# A minibinder against Pyrococcus furiosus ferredoxin

The target is ferredoxin from Pyrococcus furiosus, a small iron-sulfur protein that carries electrons. The site combines helical surface with neighboring loops, and an 88-residue minibinder lays its helices 2 and 3 across it.

Target sequence: AWKVSVDQDTCIGDAICASLCPDVFEMNDEGKAQPKVEVIEDEELYNCAKEAMEACPVSAITIEEA

Starting binder: SNNNSSSFAIYLEMVKENEVIAKFQKSFYILYRRLGEREAKELMKDVARKYLGREGGYSEEMVEEIVEMVEDMSPEEILEAYRVVQAR

Here is the predicted structure of the unmutated complex.
């Protein structure tokens, strides 16, 4: 299982991760990305979250094994 | 086309020499591969305006030149610039 977080101060509001991985990420009322779920158990969701993390130019996304 | 060749060549040198631009191009490639050319370009134009001034220190004029480059890049140029990222 994996825990996903997005650093709200670092996030620039570019919507990359919500576009790449909409099952995991959404845009919040502040215009920043946030995870829709606290824990990922599905490997396919983990793979899409990891790609969103790699695409993030400001490295706002962290994925921890839980 | 040939009329944008020198601008693209300058962009390639920026990708090679500047980590901020290299990360920008990596994002562009990933979006292109997953979402297609149209959506990738729209997202990356927004990213250029939010990211390059803040992280790269680029002037507004330079940012808008990069936005124009993003709009004009062909799929072949998107891939070529990503190969420069990979070669770093």
């Amino acid at each position: 299982a994996w825990k996903v977080s997005v650093d709200q101060d670092t996030c620039i509001g570019d919507a990359i991760c919500a576009s790449l991985c909409p099952d995991v990420f959404e845009m919040n009322d502040e215009g920043k990305a946030q995870p829709k779920v606290e824990v990922i158990e599905d490997e396919e969701l983990y793979n899409c979250a990891k790609e969103a993390m790699e695409a993030c130019p400001v490295s706002a996304i962290t994925i921890e094994e839980a | 086309s040939n009329n944008n060749s020198s601008s693209f060549a300058i962009y390639l040198e920026m990708v090679k020499e500047n980590e901020v631009i290299a990360k920008f191009q990596k994002s562009f490639y990933i979006l292109y591969r997953r979402l297609g050319e149209r959506e990738a370009k729209e997202l990356m134009k927004d990213v250029a305006r939010k990211y390059l001034g803040r992280e790269g220190g680029y002037s507004e004029e330079m940012v808008e030149e990069i936005v124009e480059m993003v709009e004009d890049m062909s799929p072949e140029e998107i891939l070529e610039a990503y190969r420069v990222v990979q070669a770093r």

Helix 2 meets target I16, S19, L20 and A55, and its R33 and R34 form salt bridges with target E51. Helix 3 follows the stretch from target T10 to I16 and also reaches target P57 and V58. Residues belong to the binder unless marked as the target's.

All structures and outcomes here are computed, by comparing predicted complexes, and none is measured. Each trial starts from, and is judged against, the best binder so far, called the working design.

## Helix 3 and the hydrophobic surface

Trial 1 is K50→M, on helix 3, where the lysine lies against target I12 and G13 and hydrogen-bonds to the latter's backbone. The predicted effect on binding is slightly favorable, and M50 enters the working design. Methionine gives up the hydrogen bond but extends the packing to target D14, while K23 settles against target P57. A flexible, uncharged chain may lie a little better along this loop.

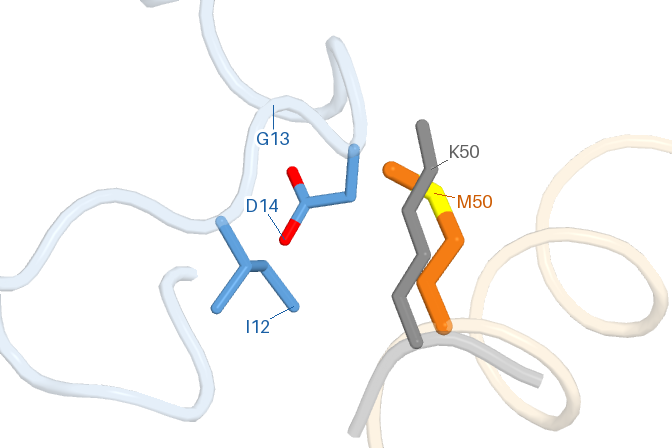
K50→M beside target I12, G13 and D14, with the old side chain gray, the new one orange and target residues blue. In every panel, a dashed line is a polar contact in that particular model; the description keeps to bonds found in a majority of the models.

Trial 2 is L31→E + Y51→I + E55→A. On helix 2, L31 contacts target I16 and L20; on helix 3, Y51 covers target I12, P57 and V58, and E55 touches target V58. Predicted affinity goes down sharply, and the set is discarded. The binder cannot be placed reliably, so no new contacts can be read. Putting a charge against hydrocarbon and removing a broad ring are both plausible causes.

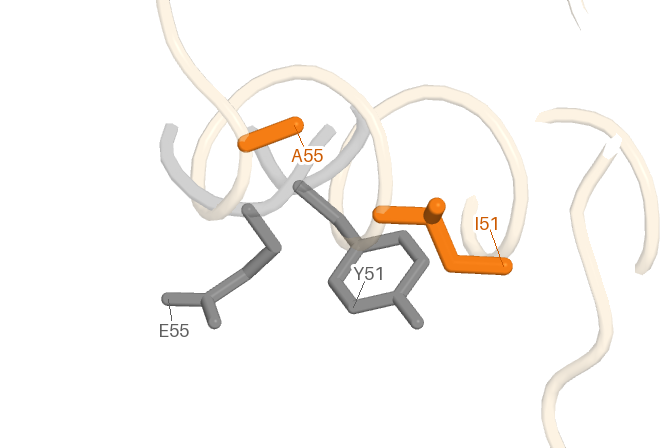
Y51→I and E55→A, with the old binder laid onto the new pose.

Trial 3, K23→R + M50→K, changes the helix 2 lysine resting on target P57 and the methionine lying along target I12, G13 and D14. Modelled binding appears essentially unaffected, so the working design stands. R23 keeps the proline contact, and K50 trades packing for its former hydrogen bond to target G13. Small opposing effects could be hidden in the pair.

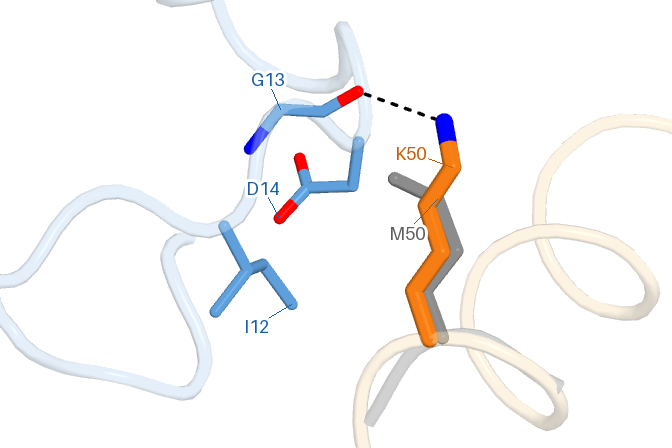
M50→K beside target I12, G13 and D14.

## The rim near target E54 and V58

Trial 4 is N3→H + K26→R. N3, in the N-terminal loop, has no lasting target contact, and K26 on helix 2 only grazes target E54. The variant is predicted to bind slightly better, and both substitutions are kept. R26 hydrogen-bonds to the backbone of target E54, while H3 stays unengaged. Arginine's reach and hydrogen-bond donors make it the likelier contributor, though it is not tested alone.

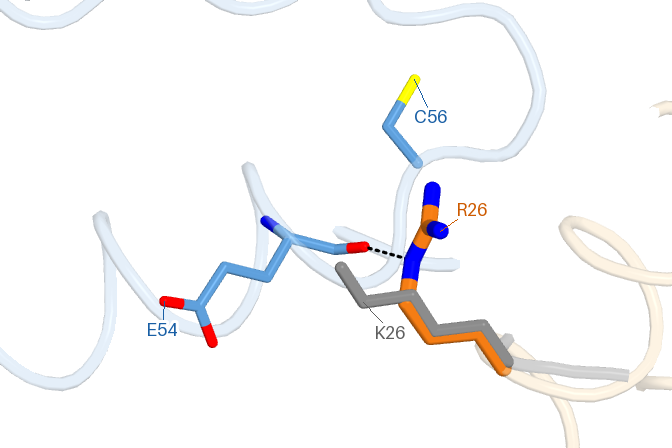
K26→R beside target E54 and C56.

Trial 5 is Y32→F + E55→H + M62→E. E55 touches target V58, whereas Y32 on helix 2 and M62 on helix 4 have no regular target partner. Carrying these, the binder is about unchanged in predicted binding, and none is retained. H55 also touches target V58, but K23 leaves target P57 and R26 loses its hydrogen bond, which could mask a local benefit.

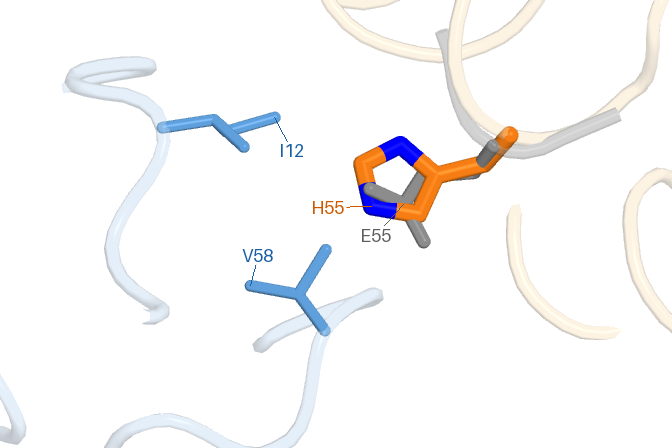
E55→H beside target I12 and V58.

Trial 6, L31→V + Y51→V + E55→H, replaces the leucine on target I16 and L20, the tyrosine on target I12, P57 and V58, and the glutamate on target V58. The computed effect is unfavorable, and the set is dropped. V31 loses target I16, V51 loses target V58, and H55 shifts to target I12. L43 and M44 pick up target I16, while L35 leaves target S19. Together, the smaller side chains probably fill the interface less well.

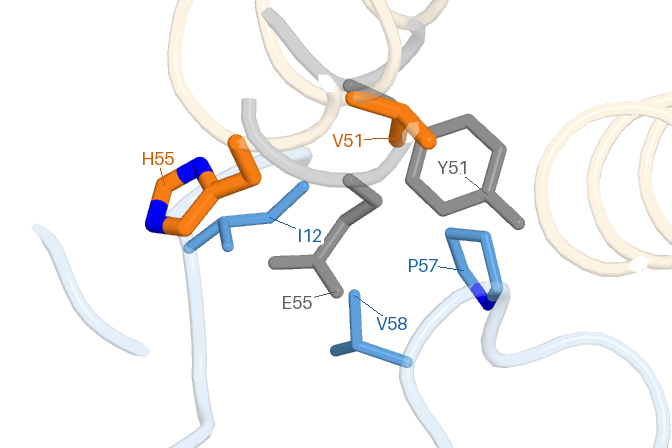
Y51→V and E55→H beside target I12, P57 and V58.

## Around target I12, I16 and L20

Trial 7 is L31→V + M50→K, with L31 on target I16 and L20 and M50 now on target G13 and D14. Predicted affinity holds steady, and the working design stays. V31 retains only target L20, K50 hydrogen-bonds to the backbone of target G13, and K23 leaves target P57. L43 takes over target I16 and R54 bonds to the backbone of target D9, which may compensate.

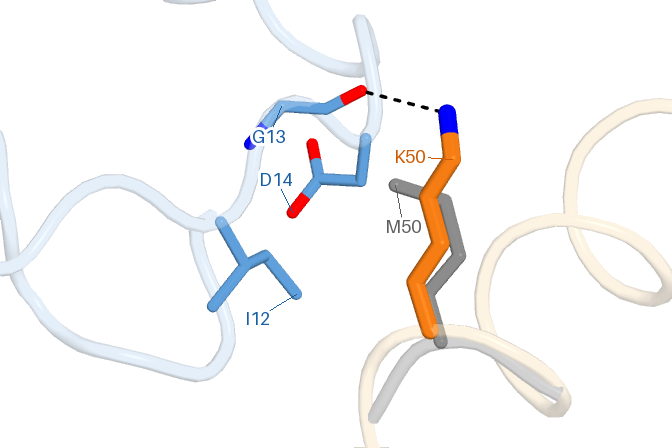
M50→K beside target I12, G13 and D14.

Trial 8 is S6→M + A9→G + E55→H. Neither S6 in the N-terminal loop nor A9 on helix 1 consistently meets the target, while E55 touches target V58. Modelled binding appears enhanced, and all three are carried forward. H55 spans target I12 and V58, and the other two remain unengaged. A largely neutral ring plausibly suits this hydrophobic patch better than a carboxylate. Still, histidine comes with no net gain in trials 5 and 6, so its companions may matter.

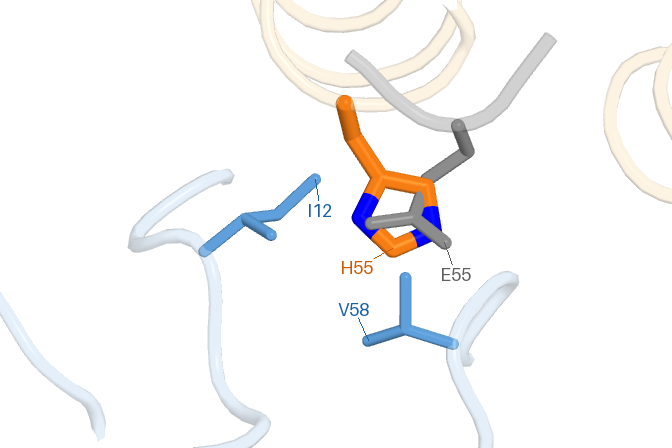
E55→H beside target I12 and V58.

Trial 9 is L31→T + V47→R + M50→Y. L31 and helix 3's V47 share target I16, L31 also meets target L20, and M50 lies on target G13 and D14. The variant is predicted to bind far worse and is set aside. No dependable binding geometry emerges. Polar or charged groups around target I16, or extra bulk against the loop, could each be responsible.

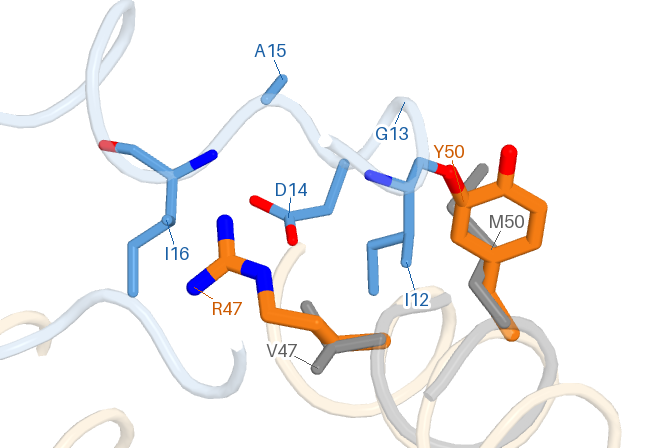
M50→Y and V47→R beside target I12, G13, D14, A15 and I16.

Trial 10, L31→V + M69→V, shortens the leucine on target I16 and L20 and a helix 4 methionine with no lasting target contact. The binder is impaired in predicted binding, and neither substitution is kept. L43 again covers target I16 as V31 withdraws, and R34 bonds to the backbone of target L20. However, I30 loses target L20, M50 loses target G13 and Y51 loses target I12. Since V31 is tolerated in trial 7, M69→V may be disturbing how the helices sit.

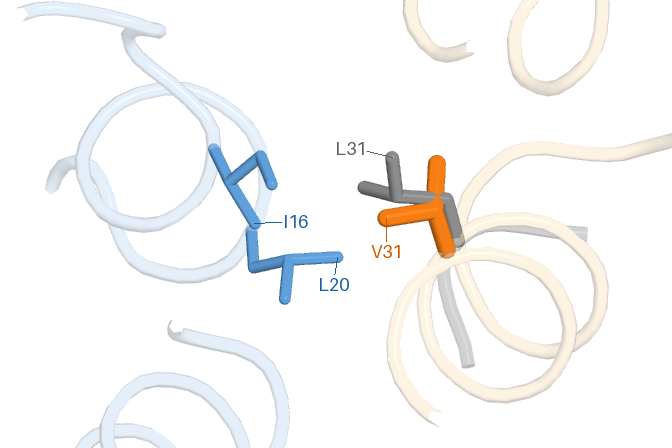
L31→V beside target I16 and L20.

## The flanks of helices 2 and 3

Trial 11 is R26→Y + L43→Y + H55→F. R26 bonds to the backbone of target E54, L43 on helix 3 brushes target S19, and H55 spans target I12 and V58. The computed effect is strongly unfavorable, and the set is dropped. The complex is too uncertain to assign contacts, though crowding by rigid rings and loss of the arginine are reasonable suspects.

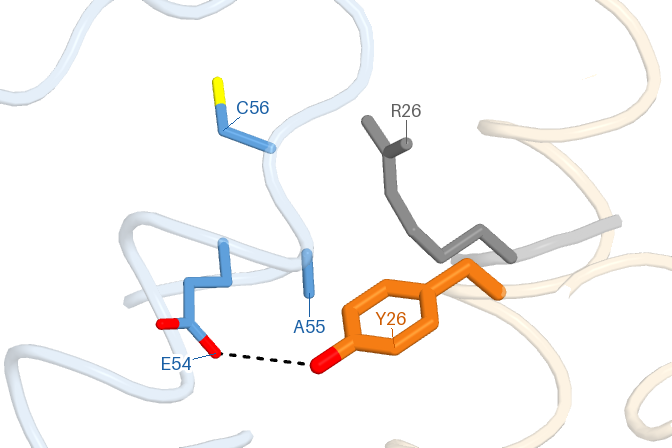
R26→Y beside target E54, A55 and C56.

Trial 12, L35→I + H55→F, changes the helix 2 leucine on target S19 and L20 and the histidine on target I12 and V58. Predicted affinity goes down, so the working design stands. F55 keeps histidine's partners and L43 gains target I16, but I35 loses target L20 and R26 loses its hydrogen bond. Branching near the backbone may fit position 35 poorly, although phenylalanine could share the blame.

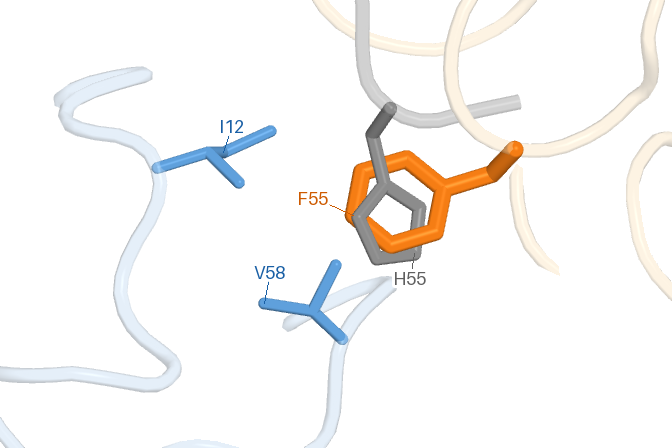
H55→F beside target I12 and V58.

Trial 13 is R26→K + L31→V + M50→K. Beforehand, R26 bonds to target E54, L31 meets target I16 and L20, and M50 lies on target G13 and D14. Modelled binding appears largely unaffected, and nothing is adopted. K26 only grazes its partner, V31 keeps target L20, K50 keeps target G13, and L43 gains target I16. I30 leaves target L20 and L35 leaves target S19. These thinner contacts do not explain the even result, which cautions against treating R26 or M50 as essential.

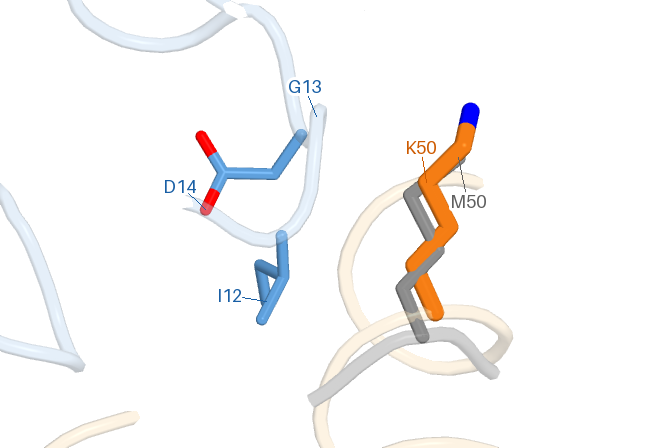
M50→K beside target I12, G13 and D14.

Trial 14 is H55→V alone, replacing the ring that spans target I12 and V58. The variant is predicted to bind worse, and histidine stays. Valine reaches only target V58. This isolates position 55 and suggests that a hydrophobic side chain is not enough there without the reach to bridge the patch.

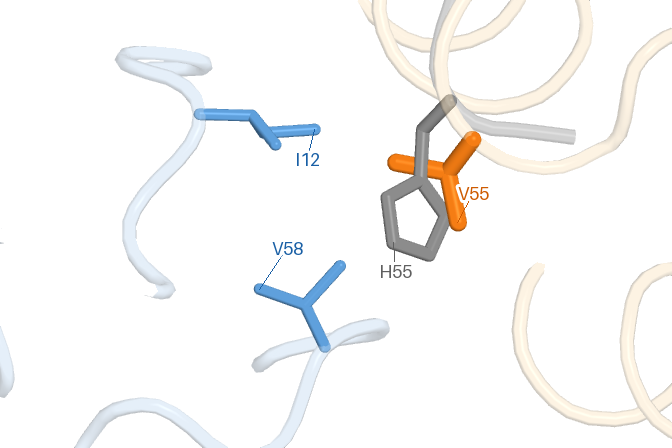
H55→V beside target I12 and V58.

Trial 15 is R26→H, replacing the arginine bonded to the backbone of target E54. The binder is slightly impaired in predicted binding, and arginine stays. H26 packs against target E54 and hydrogen-bonds to it, but the backbone bond is gone. L43 gains target I16 and L35 loses target S19. A longer, positively charged side chain may suit this acidic edge a little better.

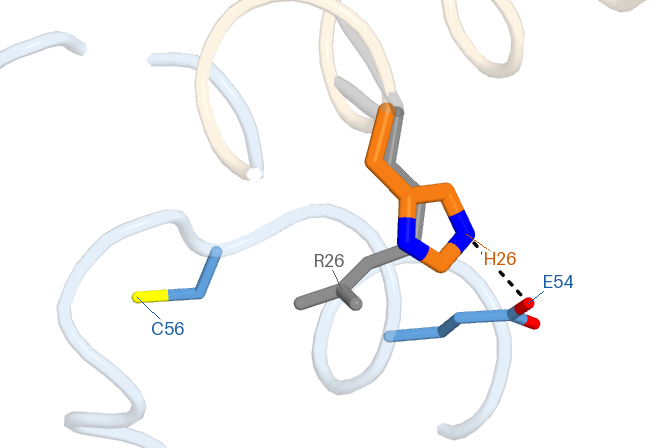
R26→H beside target E54 and C56.

## The target's P57 loop and the binder's scaffold

Trial 16 is K23→R + L31→V. K23 now only brushes target P57, while L31 contacts target I16 and L20. The predicted effect is favorable, and both join the working design. R23 hydrogen-bonds to target S59 and the backbone of target P57. V31 keeps target L20, I30 loses it, and L43 covers target I16. The new hydrogen bonds are a plausible cause, but R23 does not form them in trial 3, so the gain may depend on V31 or other differences between those binders.

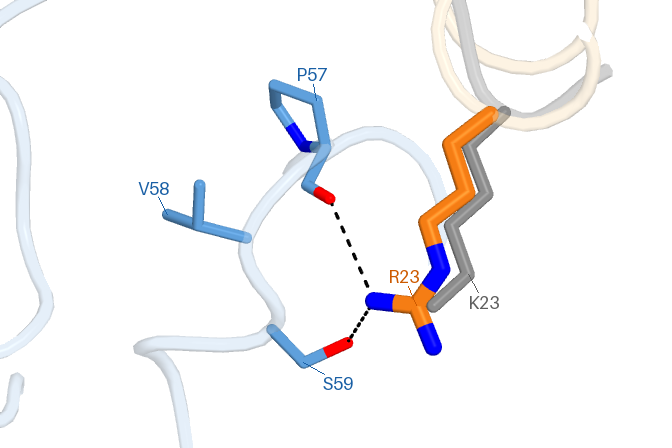
K23→R beside target P57, V58 and S59.

Trial 17, K41→S + E60→P, alters residues on helices 3 and 4 that have no persistent target contact. Predicted affinity holds steady, and neither is kept. The replacements are equally unengaged, and proline is perhaps tolerated because it falls near the start of its helix.

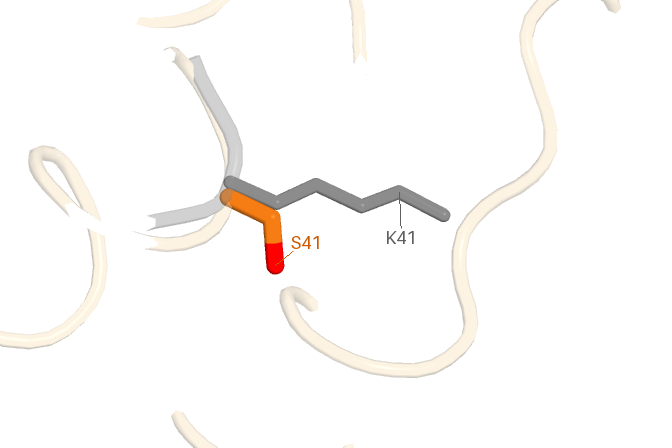
K41→S, with no target residue close enough to be drawn.

Trial 18 is E13→R + G53→P + Y82→Q, on helices 1, 3 and 5, again at positions without a regular target partner. Modelled binding appears slightly diminished, and the set is dropped. None of the new residues engages the target, yet R23 loses its bond to target P57 and H55 loses target I12. Proline may distort helix 3 near H55, though its effect is not isolated.

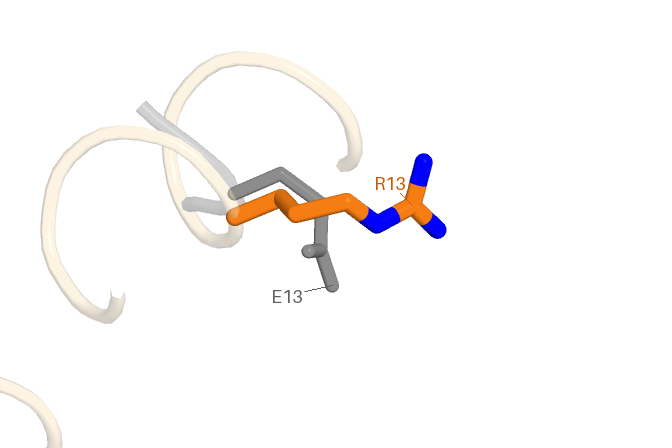
E13→R, with no target residue close enough to be drawn.

## The interface as a whole

The best design is the one from trial 16, predicted to bind far better than the start and with a confidently modelled interface. It carries N3→H + S6→M + A9→G + K23→R + K26→R + L31→V + K50→M + E55→H.

Final binder: SNHNSMSFGIYLEMVKENEVIARFQRSFYIVYRRLGEREAKELMKDVARMYLGRHGGYSEEMVEEIVEMVEDMSPEEILEAYRVVQAR

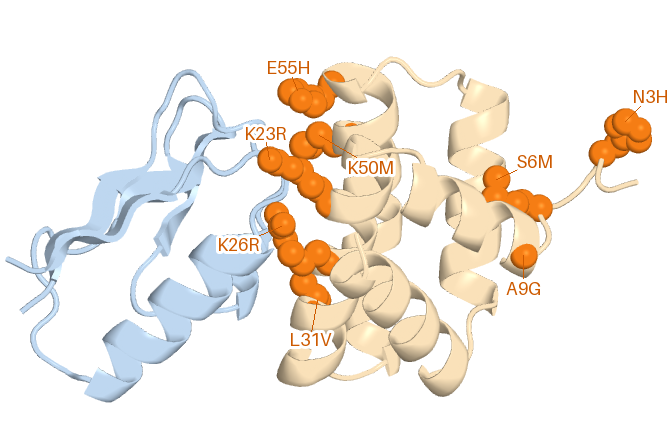
The final complex, with the target pale blue, the binder pale orange and side chains that differ from the start shown as orange spheres.

The predictions favor a hydrophobic center, with V31 and L35 on target L20, L43 and V47 on target I16, and the Y51 ring across target I12, P57 and V58. Position 31 accepts leucine or, depending on its companions, valine. Position 55 does better with histidine bridging target I12 and V58 than with valine, and position 50 only mildly prefers methionine to lysine.

Around that center, they favor long hydrogen-bond donors: R23 toward target P57 and S59 and, more weakly, R26 toward the backbone of target E54. The S27 bond to the backbone of target A55, the I30 packing beside it and the R33 and R34 salt bridges to target E51 persist, although no substitution tests them.

The changes to avoid, on the evidence of combined substitutions, are polar or charged residues at 31 and 47, smaller side chains at 51, added aromatic bulk at 26, 43 and 50, and possibly isoleucine at 35 or proline within helix 3.